# Editing an antibody Fv against RNA polymerase subunit omega

The target was DNA-directed RNA polymerase subunit omega from *Candidatus* Scalindua sp., or possibly one domain of it: MPYNMEELAKKAGGTFRFTTLLIRRARELANNAPILVDSDSNDPIEIALEEFASGKISLVDDEPKKIE

The starting binder was an antibody Fv, with heavy and light variable domains: VH: QVHLEESGGGLVKPGGSLRLSCVASGFTFSSYFMSWIRQAPGKGLEWLSYINGDGSSTSNADSMKGRFTISRDNARSSLYLQVHSLRVEDTAVYYCARVGPGRFIADSPFEHWGQGTLVTVSS VL: QSALTQPPSASGTPGQRVTISCSGSSSNKRGSYVHWYQQLPGTAPKLLIYSNNNRPSGVPDRFSGSRSGTSASLAISGLRSEDEADYYCAAYHVRLDETVFGTGTKVTVL

Predicted starting complex, target first:
């Protein structure tokens, strides 16, 4: 599935921010976090891209570390 | 402190329409996914819809598609639910909720809830 | 509408431990996080437990959550009269693209 990487990066506020968010999510998935899309991939980076592209994860601001 | 206040409920006849509103304060409204949930009298909770921070992505429960439209006005820190073609079974308290924490909307909890607004559909 | 299965009621005397199950089928490869909400009579729901076993600030540690396989559980230890409420689990269903609530459990303190 081709993704418009430039468009996703723009929505995230730049390539560096998008790459940081992507790597962070891929690490969570590699640590057995629930998968938010119906994917046949085993690659955490590909799964994370599918999640971002389908709108299952926000492309805006970082999350709070704990619910207050 | 986070505060959510719903309004716009009331008595309406079957086939009618309402626009429910939720005014948010105490947080950066545009940073959060928001959701609507309802509860019929004496019944359980039913998820209706969500909207992402900038309003570009929405989802509605299949049973509500075509009748309910979620939207937001970030300049006014306000969330809306337009409900059409109301039926007696749509009688419920309608809650708005902030989805949190952070970037994960699909499996994130409803972190803060409003007090709800009652919609009564009666012929 | 889909729903996660909960017992309709649970009860105990003050000081006892009460558990509430939450179960449902999912095609998700790894399952989903389960969240729990408390609804005191006449009030809006309140987040009680998130992501299986985490407590928000202000929730007493006598409330705990766990997950095993396709089932989740909420435990209330040291039951108090103010715990008399309705309790709902919730989880995201990937294939439906929806959050699904449990059927709800009314906890009664005897």
């Amino acid at each position: 599935m081709p993704y418009n990487m430039e468009e996703l990066a723009k929505k995230a506020g730049g390539t560096f921010r998008f790459t940081t968010l992507l790597i962070r999510r891929a690490r969570e998935l590699a640590n057995n976090a629930p998968i938010l899309v119906d994917s046949d991939s085993n690659d955490p980076i590909e799964i994370a891209l599918e999640e971002f592209a389908s709108g299952k994860i926000s492309l805006v601001d970082d999350e709070p570390k704990k619910i207050e | 402190q986070v505060h959510l206040e719903e309004s716009g409920g009331g008595l309406v006849k079957p086939g009618g329409s309402l626009r429910l509103s939720c005014v948010a304060s105490g947080f950066t409204f545009s940073s959060y996914f928001m959701s609507w949930i309802r509860q019929a009298p004496g019944k359980g909770l039913e998820w209706l819809s969500y909207i992402n921070g900038d309003g570009s992505s929405t989802s509605n429960a299949d049973s509500m598609k075509g009748r309910f439209t979620i939207s937001r006005d970030n300049a006014r820190s306000s969330l809306y639910l337009q409900v059409h073609s109301l039926r007696v079974e749509d009688t419920a308290v309608y809650y708005c909720a902030r989805v949190g924490p952070g970037r994960f909307i699909a499996d994130s909890p409803f972190e803060h809830w409003g007090q709800g607004t009652l919609v009564t559909v009666s012929s | 509408q889909s729903a996660l299965t909960q017992p309709p009621s649970a009860s105990g005397t003050p000081g006892q431990r009460v558990t509430i199950s939450c179960s449902g089928s999912s095609s998700n490869k790894r399952g989903s996080y389960v969240h729990w909400y408390q609804q005191l009579p006449g009030t809006a729901p309140k987040l009680l437990i998130y992501s299986n076993n985490n407590r928000p600030s202000g929730v007493p540690d006598r409330f705990s959550g766990s997950r095993s396989g396709t089932s989740a559980s909420l435990a209330i230890s040291g039951l108090r009269s103010e715990d008399e409420a309705d309790y709902y689990c919730a989880a995201y269903h990937v294939r439906l693209d929806e959050t699904v609530f449990g059927t709800g459990t009314k906890v009664t303190v005897l």

Residues are numbered sequentially along each chain, without an antibody numbering scheme. All structures and outcomes here were predicted by computer, and none was tested experimentally.

The site consisted mostly of two target loop regions. The light chain covered the first, around target Pro34 to Asp38, while the third complementarity-determining region of the heavy chain (CDR-H3) followed the second from target Lys56 onward and also reached helical Arg25 and Glu28. Both chains met the target's tail at Ile67. Each step edited the running best and was compared with it.

## Step 1: heavy P109D and light P56L

Heavy P109D with light P56L left predicted binding about the same, so the starting design stayed. Light Pro56 in CDR-L2 had rested against target Ile67, which heavy Pro109 only grazed, and neither replacement held a steady contact. Some packing was lost elsewhere too, perhaps offset by a new hydrogen bond from heavy Thr28 to target Asp62.

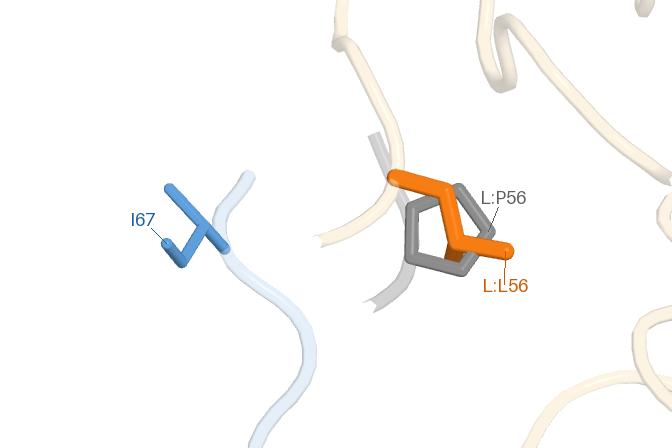
Light P56L beside target Ile67, with the old side chain gray, the new one orange and the target blue. Throughout, dashed lines are the polar contacts of just the one model drawn; a bond that most other predictions lack is treated as absent in the text.

## Step 2: heavy I105T

Heavy I105T was predicted to improve binding and became the running best. In CDR-H3, isoleucine had leaned on target Lys56, whereas the smaller threonine met target Leu36 and Ile57. The pose shifted, and the backbone hydrogen bond with target Ser58 passed from heavy Arg103 to Phe104. The benefit may have come from reseating the loop against those two hydrophobic residues.

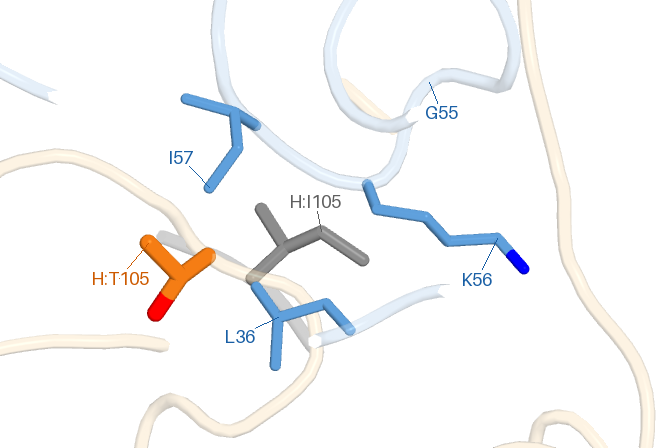
Heavy I105T among target Leu36, Gly55, Lys56 and Ile57.

## Step 3: heavy R103H/F104I/A106M

Heavy R103H/F104I/A106M underperformed in silico and was dropped. Heavy His103 replaced arginine's salt bridge to target Glu28 with a hydrogen bond, lost a bond to Asp62, and touched Leu21 and Leu59. Heavy Ile104 and Met106 kept their backbone bonds, but the pose moved. No single edit could be blamed.

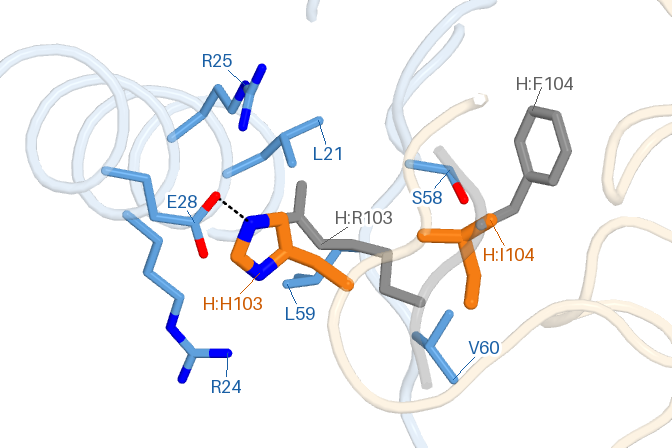
Heavy R103H/F104I near target Leu21, Glu28, Ser58, Leu59 and Val60.

## Step 4: heavy R103H/F104I

With heavy R103H/F104I alone, the modelled interaction again got weaker, and the pair was discarded. The salt bridge to target Glu28 was lost as before, the pose shifted, and heavy Ile104 now also lacked the backbone bond to target Ser58. These two edits were therefore unfavorable even without the methionine.

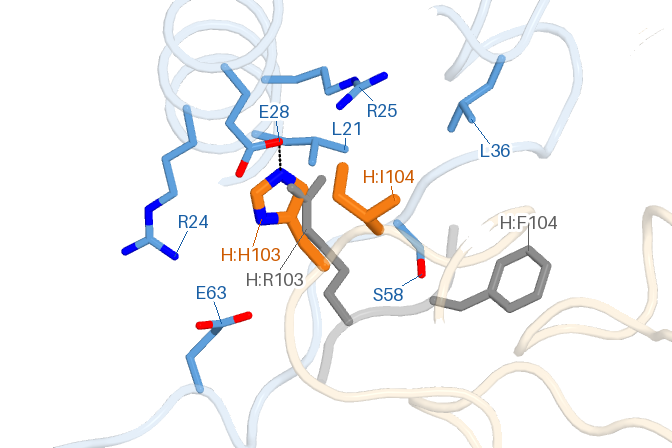
Heavy R103H/F104I with target Arg24, Arg25, Glu28 and Ser58.

## Step 5: heavy G102V/F104G/A106V

Heavy G102V/F104G/A106V outperformed the running best in silico and replaced it. Heavy Gly104 kept the backbone bond to target Ser58, which needed no aromatic ring. Heavy Val106 held its backbone bond to target Lys56 and added hydrophobic contact with Leu36, while heavy Val102 only brushed the target. Nearby, heavy Phe33 gained packing against target Lys56 and Ile57. A closer overall fit was a plausible explanation, with the credit shared among the edits.

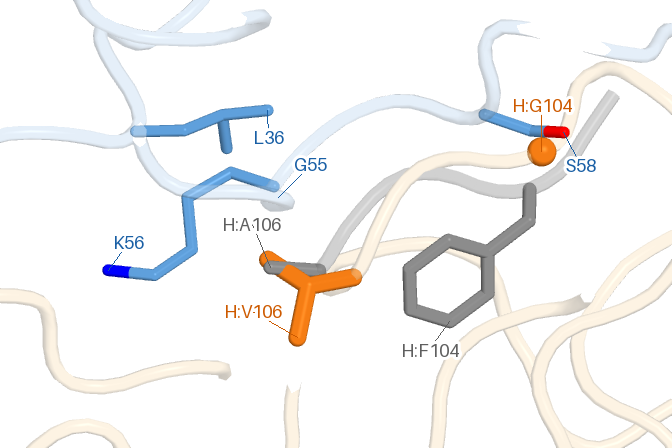
Heavy F104G/A106V beside target Leu36, Gly55, Lys56 and Ser58.

## Step 6: heavy S57R

Heavy S57R made no clear difference in silico and was not kept. This CDR-H2 position still touched target Gly55, but lost its hydrogen bond to the Ser54 backbone and brought a positive charge near Lys56. New hydrogen bonds from heavy Asn52 and light Tyr92 may have compensated.

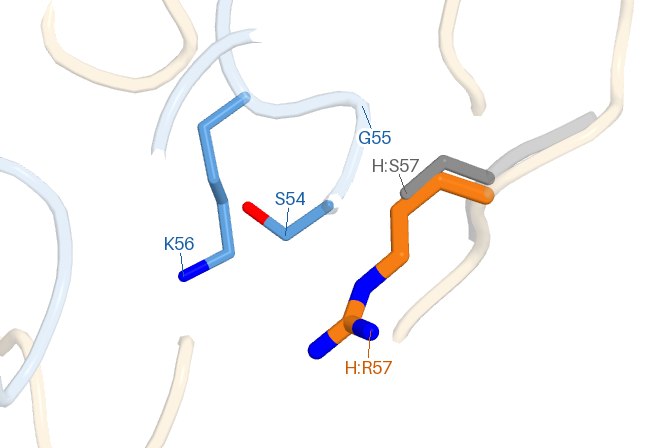
Heavy S57R next to target Ser54, Gly55 and Lys56.

## Step 7: heavy G104A and light S57Y/V94G

Heavy G104A with light S57Y/V94G was predicted to impair binding and was set aside. Heavy Ala104 preserved the backbone bond to target Ser58. Light Tyr57, however, let go of target Ile67 and Glu68, and light Gly94 in CDR-L3 lost valine's packing against target Leu36, Val37 and Asp38. Removing that nonpolar side chain was a likely cost, though it was not tested alone.

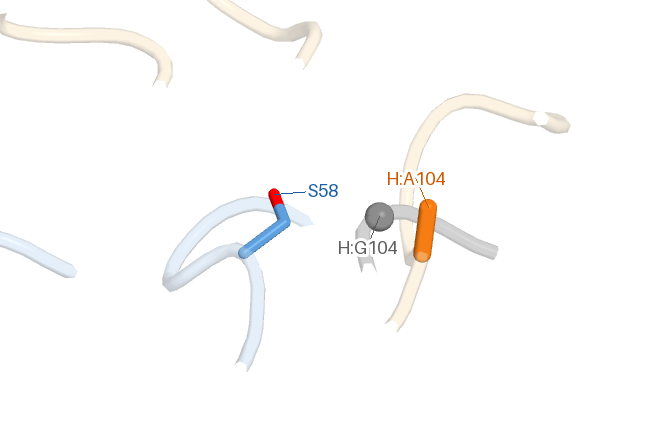
Heavy G104A beside target Ser58.

## Step 8: heavy V106P/E111D

The modelled interaction got much weaker with heavy V106P/E111D, and the running best stood. Heavy Asp111 still met target Ile67, but heavy Pro106 lost both the contact with target Leu36 and the backbone bond to Lys56. Proline has no amide hydrogen to donate and restricts backbone shape, so it probably disrupted the pairing of the two main chains. Heavy Phe33 also came away from target Ile57 and Ser58.

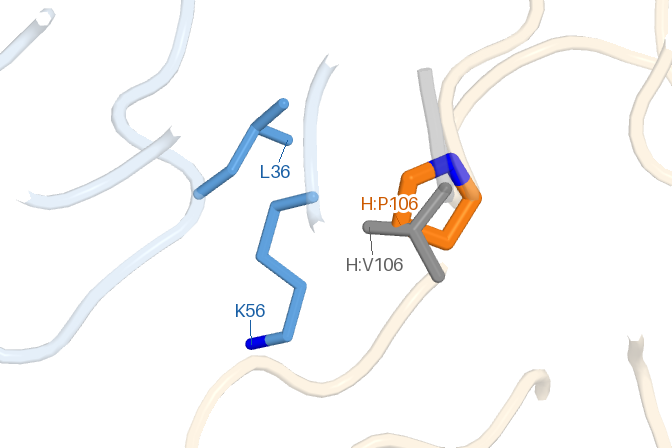
Heavy V106P with target Leu36 and Lys56.

## Step 9: heavy F33H/D107S

Heavy F33H/D107S was expected to hurt binding and was rejected. In CDR-H1, phenylalanine had spanned target Lys56, Ile57 and Ser58, but the smaller, more polar histidine reached only Ser58. Heavy Ser107 scarcely met target Leu36, where aspartate had packed. Either loss of coverage could have mattered.

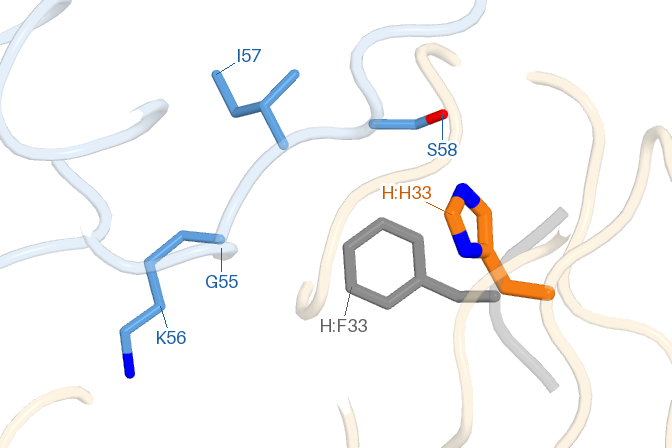
Heavy F33H alongside target Gly55, Lys56, Ile57 and Ser58.

## Step 10: heavy S31G

Predicted binding was essentially unchanged by heavy S31G, so serine stayed. It had only skimmed target Ser58, Val60 and Asp62, and glycine still skimmed the first two. The side chain apparently contributed little in this design.

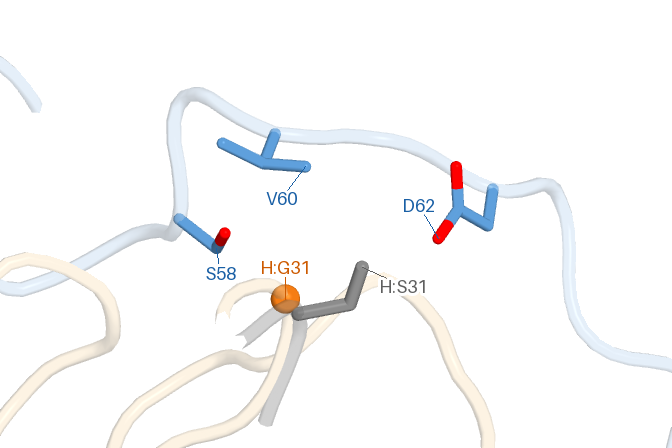
Heavy S31G near target Ser58, Val60 and Asp62.

## Step 11: heavy R103S and light S57G

Heavy R103S with light S57G strengthened the modelled interaction, and both were carried forward. Heavy Arg103 had formed a salt bridge with target Glu28 but also sat near positively charged Arg24. Serine removed both attraction and repulsion. Light Gly57 kept the backbone bond to target Ile67 while giving up contact with Glu68.

Elsewhere, heavy Ser31 gained a hydrogen bond to target Asp61, and heavy Tyr32 and Thr105 met target Val60 and Arg25, respectively. These adjustments may have mattered, since charge relief alone had not rescued the earlier histidine variants.

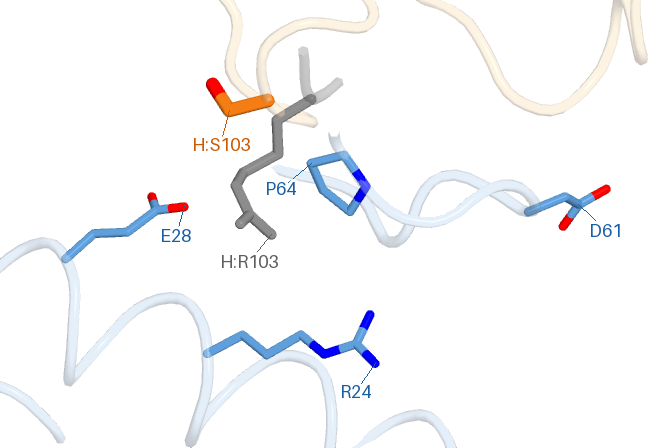
Heavy R103S with target Arg24, Glu28, Asp61 and Pro64.

## Step 12: heavy G104Q/T105L

Heavy G104Q/T105L underperformed the new running best in silico and was dropped. Both positions kept their target partners, so their own contacts did not explain the result. The recently gained CDR-H1 contacts with target Val60 and Asp61 disappeared, although other packing returned.

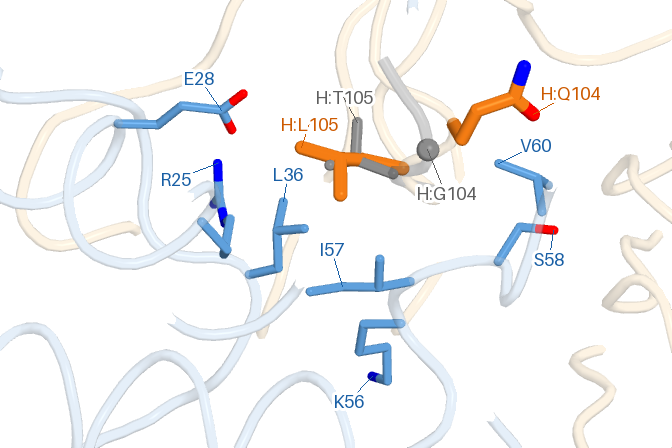
Heavy G104Q/T105L among target Arg25, Leu36, Ile57 and Ser58.

## Step 13: heavy P101T

Heavy P101T was expected neither to help nor to hurt and was not adopted. Proline had lain at the fringe of target Val60 and Pro64. Threonine reached target Ile67, but heavy Val102 lost its own contact there, suggesting an even exchange between neighbors.

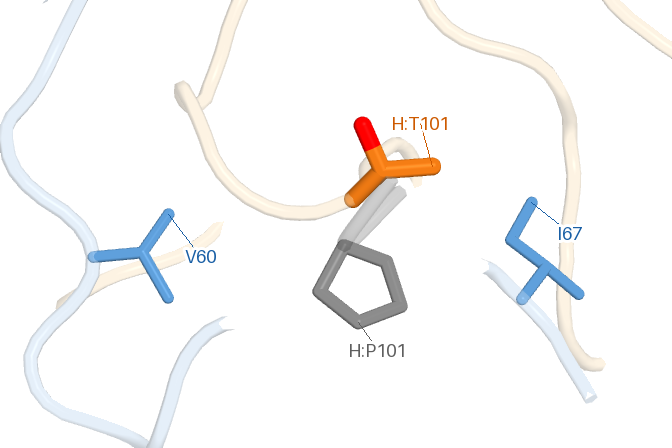
Heavy P101T near target Val60 and Ile67.

## Step 14: heavy G104M/T105Y

Heavy G104M/T105Y roughly matched the running best in silico and did not replace it. Heavy Met104 added packing to its backbone bond with target Ser58, and heavy Tyr105 kept threonine's partners while hydrogen bonding to target Glu28. Losing the CDR-H1 contacts with target Val60 and Asp61 may have cancelled these gains. Large side chains could evidently fit at both positions.

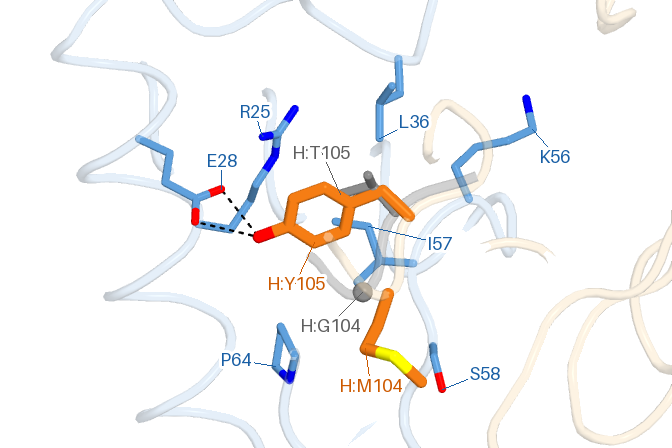
Heavy G104M/T105Y with target Arg25, Glu28, Leu36, Ile57 and Ser58.

## Step 15: heavy P101M and light Y33F/G57T

The modelled interaction held level with heavy P101M and light Y33F/G57T, and none was retained. Light Phe33 lay against target Pro34 as tyrosine had, suggesting that the hydroxyl was dispensable. Heavy Met101 and light Thr57 found no lasting partner, and the latter lost the backbone bond to target Ile67. The contacts did not reveal why this and other losses cost so little.

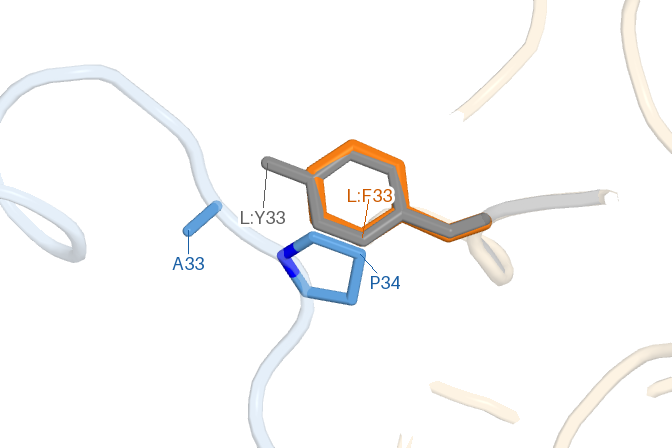
Light Y33F beside target Ala33 and Pro34.

## Step 16: heavy T105W and light R30M/Y33M

Heavy T105W with light R30M/Y33M was predicted to impair binding severely and was discarded. Light Arg30 in CDR-L1 had hydrogen bonded to target Asn32 and the backbones of Leu29 and Ala33. Methionine, whose side chain cannot donate such bonds, made no stable contact. Light Met33 still touched target Pro34, and heavy Trp105 kept target Leu36 and Ile57 while trading Arg25 for Leu21 and Glu28. The lost arginine network was the likeliest cause, though the other edits could have contributed.

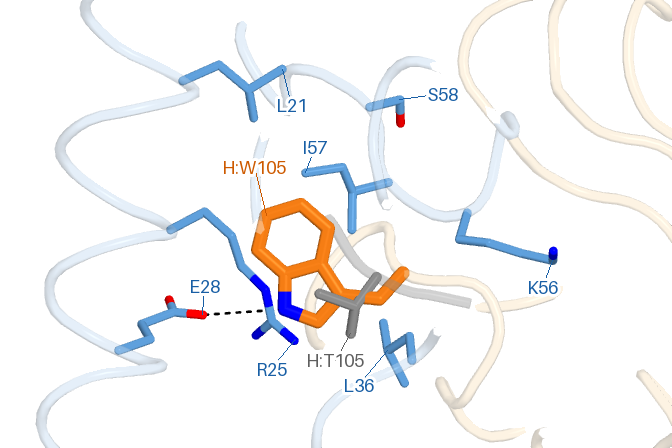
Heavy T105W among target Leu21, Arg25, Glu28, Leu36 and Ile57.

## Step 17: light G57Y/R95H

Light G57Y/R95H had little effect on predicted binding, leaving the running best in place. Light Tyr57 exchanged the backbone bond to target Ile67 for packing against Glu68. Light His95 hydrogen bonded to target Asp38, which arginine had hardly reached. An added polar contact may bring little when water can satisfy the same groups.

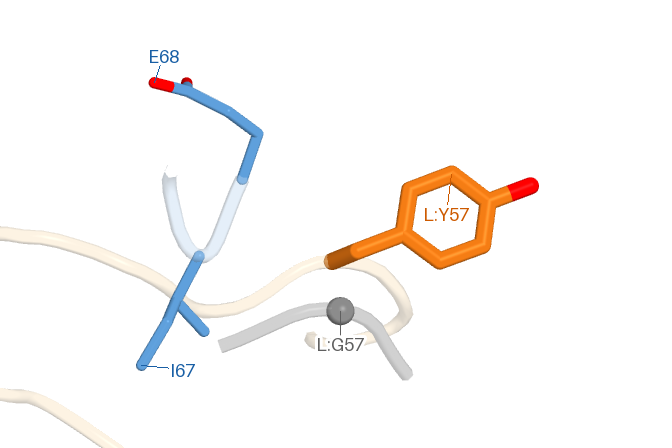
Light G57Y next to target Ile67 and Glu68.

## Step 18: heavy S57T and light Y92G/V94E

Heavy S57T with light Y92G/V94E underperformed by a wide margin in silico and was rejected. The complex could not be placed reliably, so its new contacts were unknown. Previously, heavy Ser57 had touched target Gly55, and light Tyr92 and Val94 had both covered target Leu36. Removing a ring and adding a charge beside that leucine plausibly spoiled a hydrophobic patch.

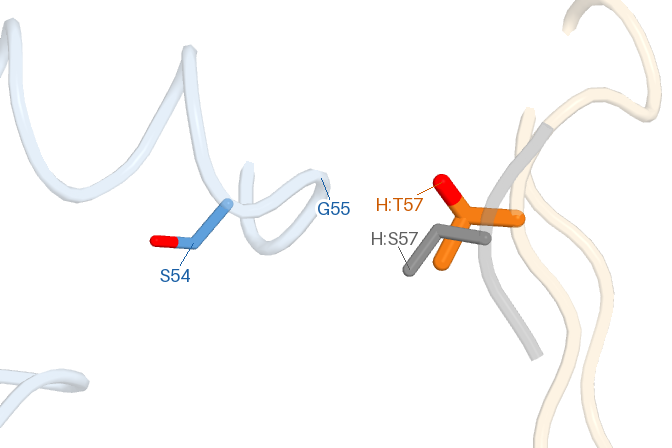
Heavy S57T with target Ser54 and Gly55.

## The final design: heavy G102V/R103S/F104G/I105T/A106V and light S57G

The overall best combined the edits of steps 2, 5 and 11. It far outperformed the start in silico, with a confidently predicted interface.

Its sequence was: VH: QVHLEESGGGLVKPGGSLRLSCVASGFTFSSYFMSWIRQAPGKGLEWLSYINGDGSSTSNADSMKGRFTISRDNARSSLYLQVHSLRVEDTAVYYCARVGPVSGTVDSPFEHWGQGTLVTVSS VL: QSALTQPPSASGTPGQRVTISCSGSSSNKRGSYVHWYQQLPGTAPKLLIYSNNNRPGGVPDRFSGSRSGTSASLAISGLRSEDEADYYCAAYHVRLDETVFGTGTKVTVL

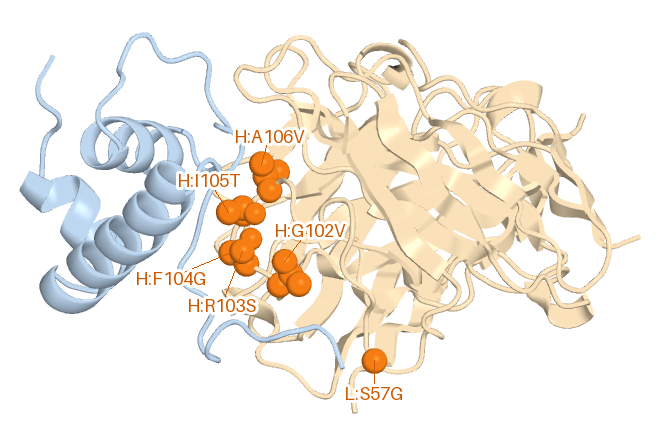
The whole final complex, with the target pale blue, the binder pale orange and the side chains that differ from the start as orange spheres.

## What this target wants from a binder

The predictions favored a CDR-H3 that paired its backbone with the target's, heavy position 104 with Ser58 and heavy position 106 with Lys56. The preferred residues at heavy positions 102 to 106 were compact: valine, serine, glycine, threonine and valine. Only Thr105, against target Leu36 and Ile57, showed its benefit alone. Small size was no strict rule, since methionine and tyrosine were tolerated together at 104 and 105.

Around that loop, the favored design covered target Leu36 with aromatic light Tyr92 and nonpolar light Val94 and heavy Val106. It also kept the ring of heavy Phe33 against target Lys56 and Ile57, and the hydrogen bond donors of light Arg30 beside target Leu29, Asn32 and Ala33. Heavy positions 57 and 101 were more forgiving, and light position 33 accepted either tyrosine or phenylalanine.

The predictions argued most strongly against proline at heavy 106, loss of arginine at light 30, and glycine at light 92 combined with a negative charge at light 94. Each warning was inferred from a step with several edits, but together they favored preserving the backbone pairing, the arginine's hydrogen bonds and the hydrophobic cover over target Leu36.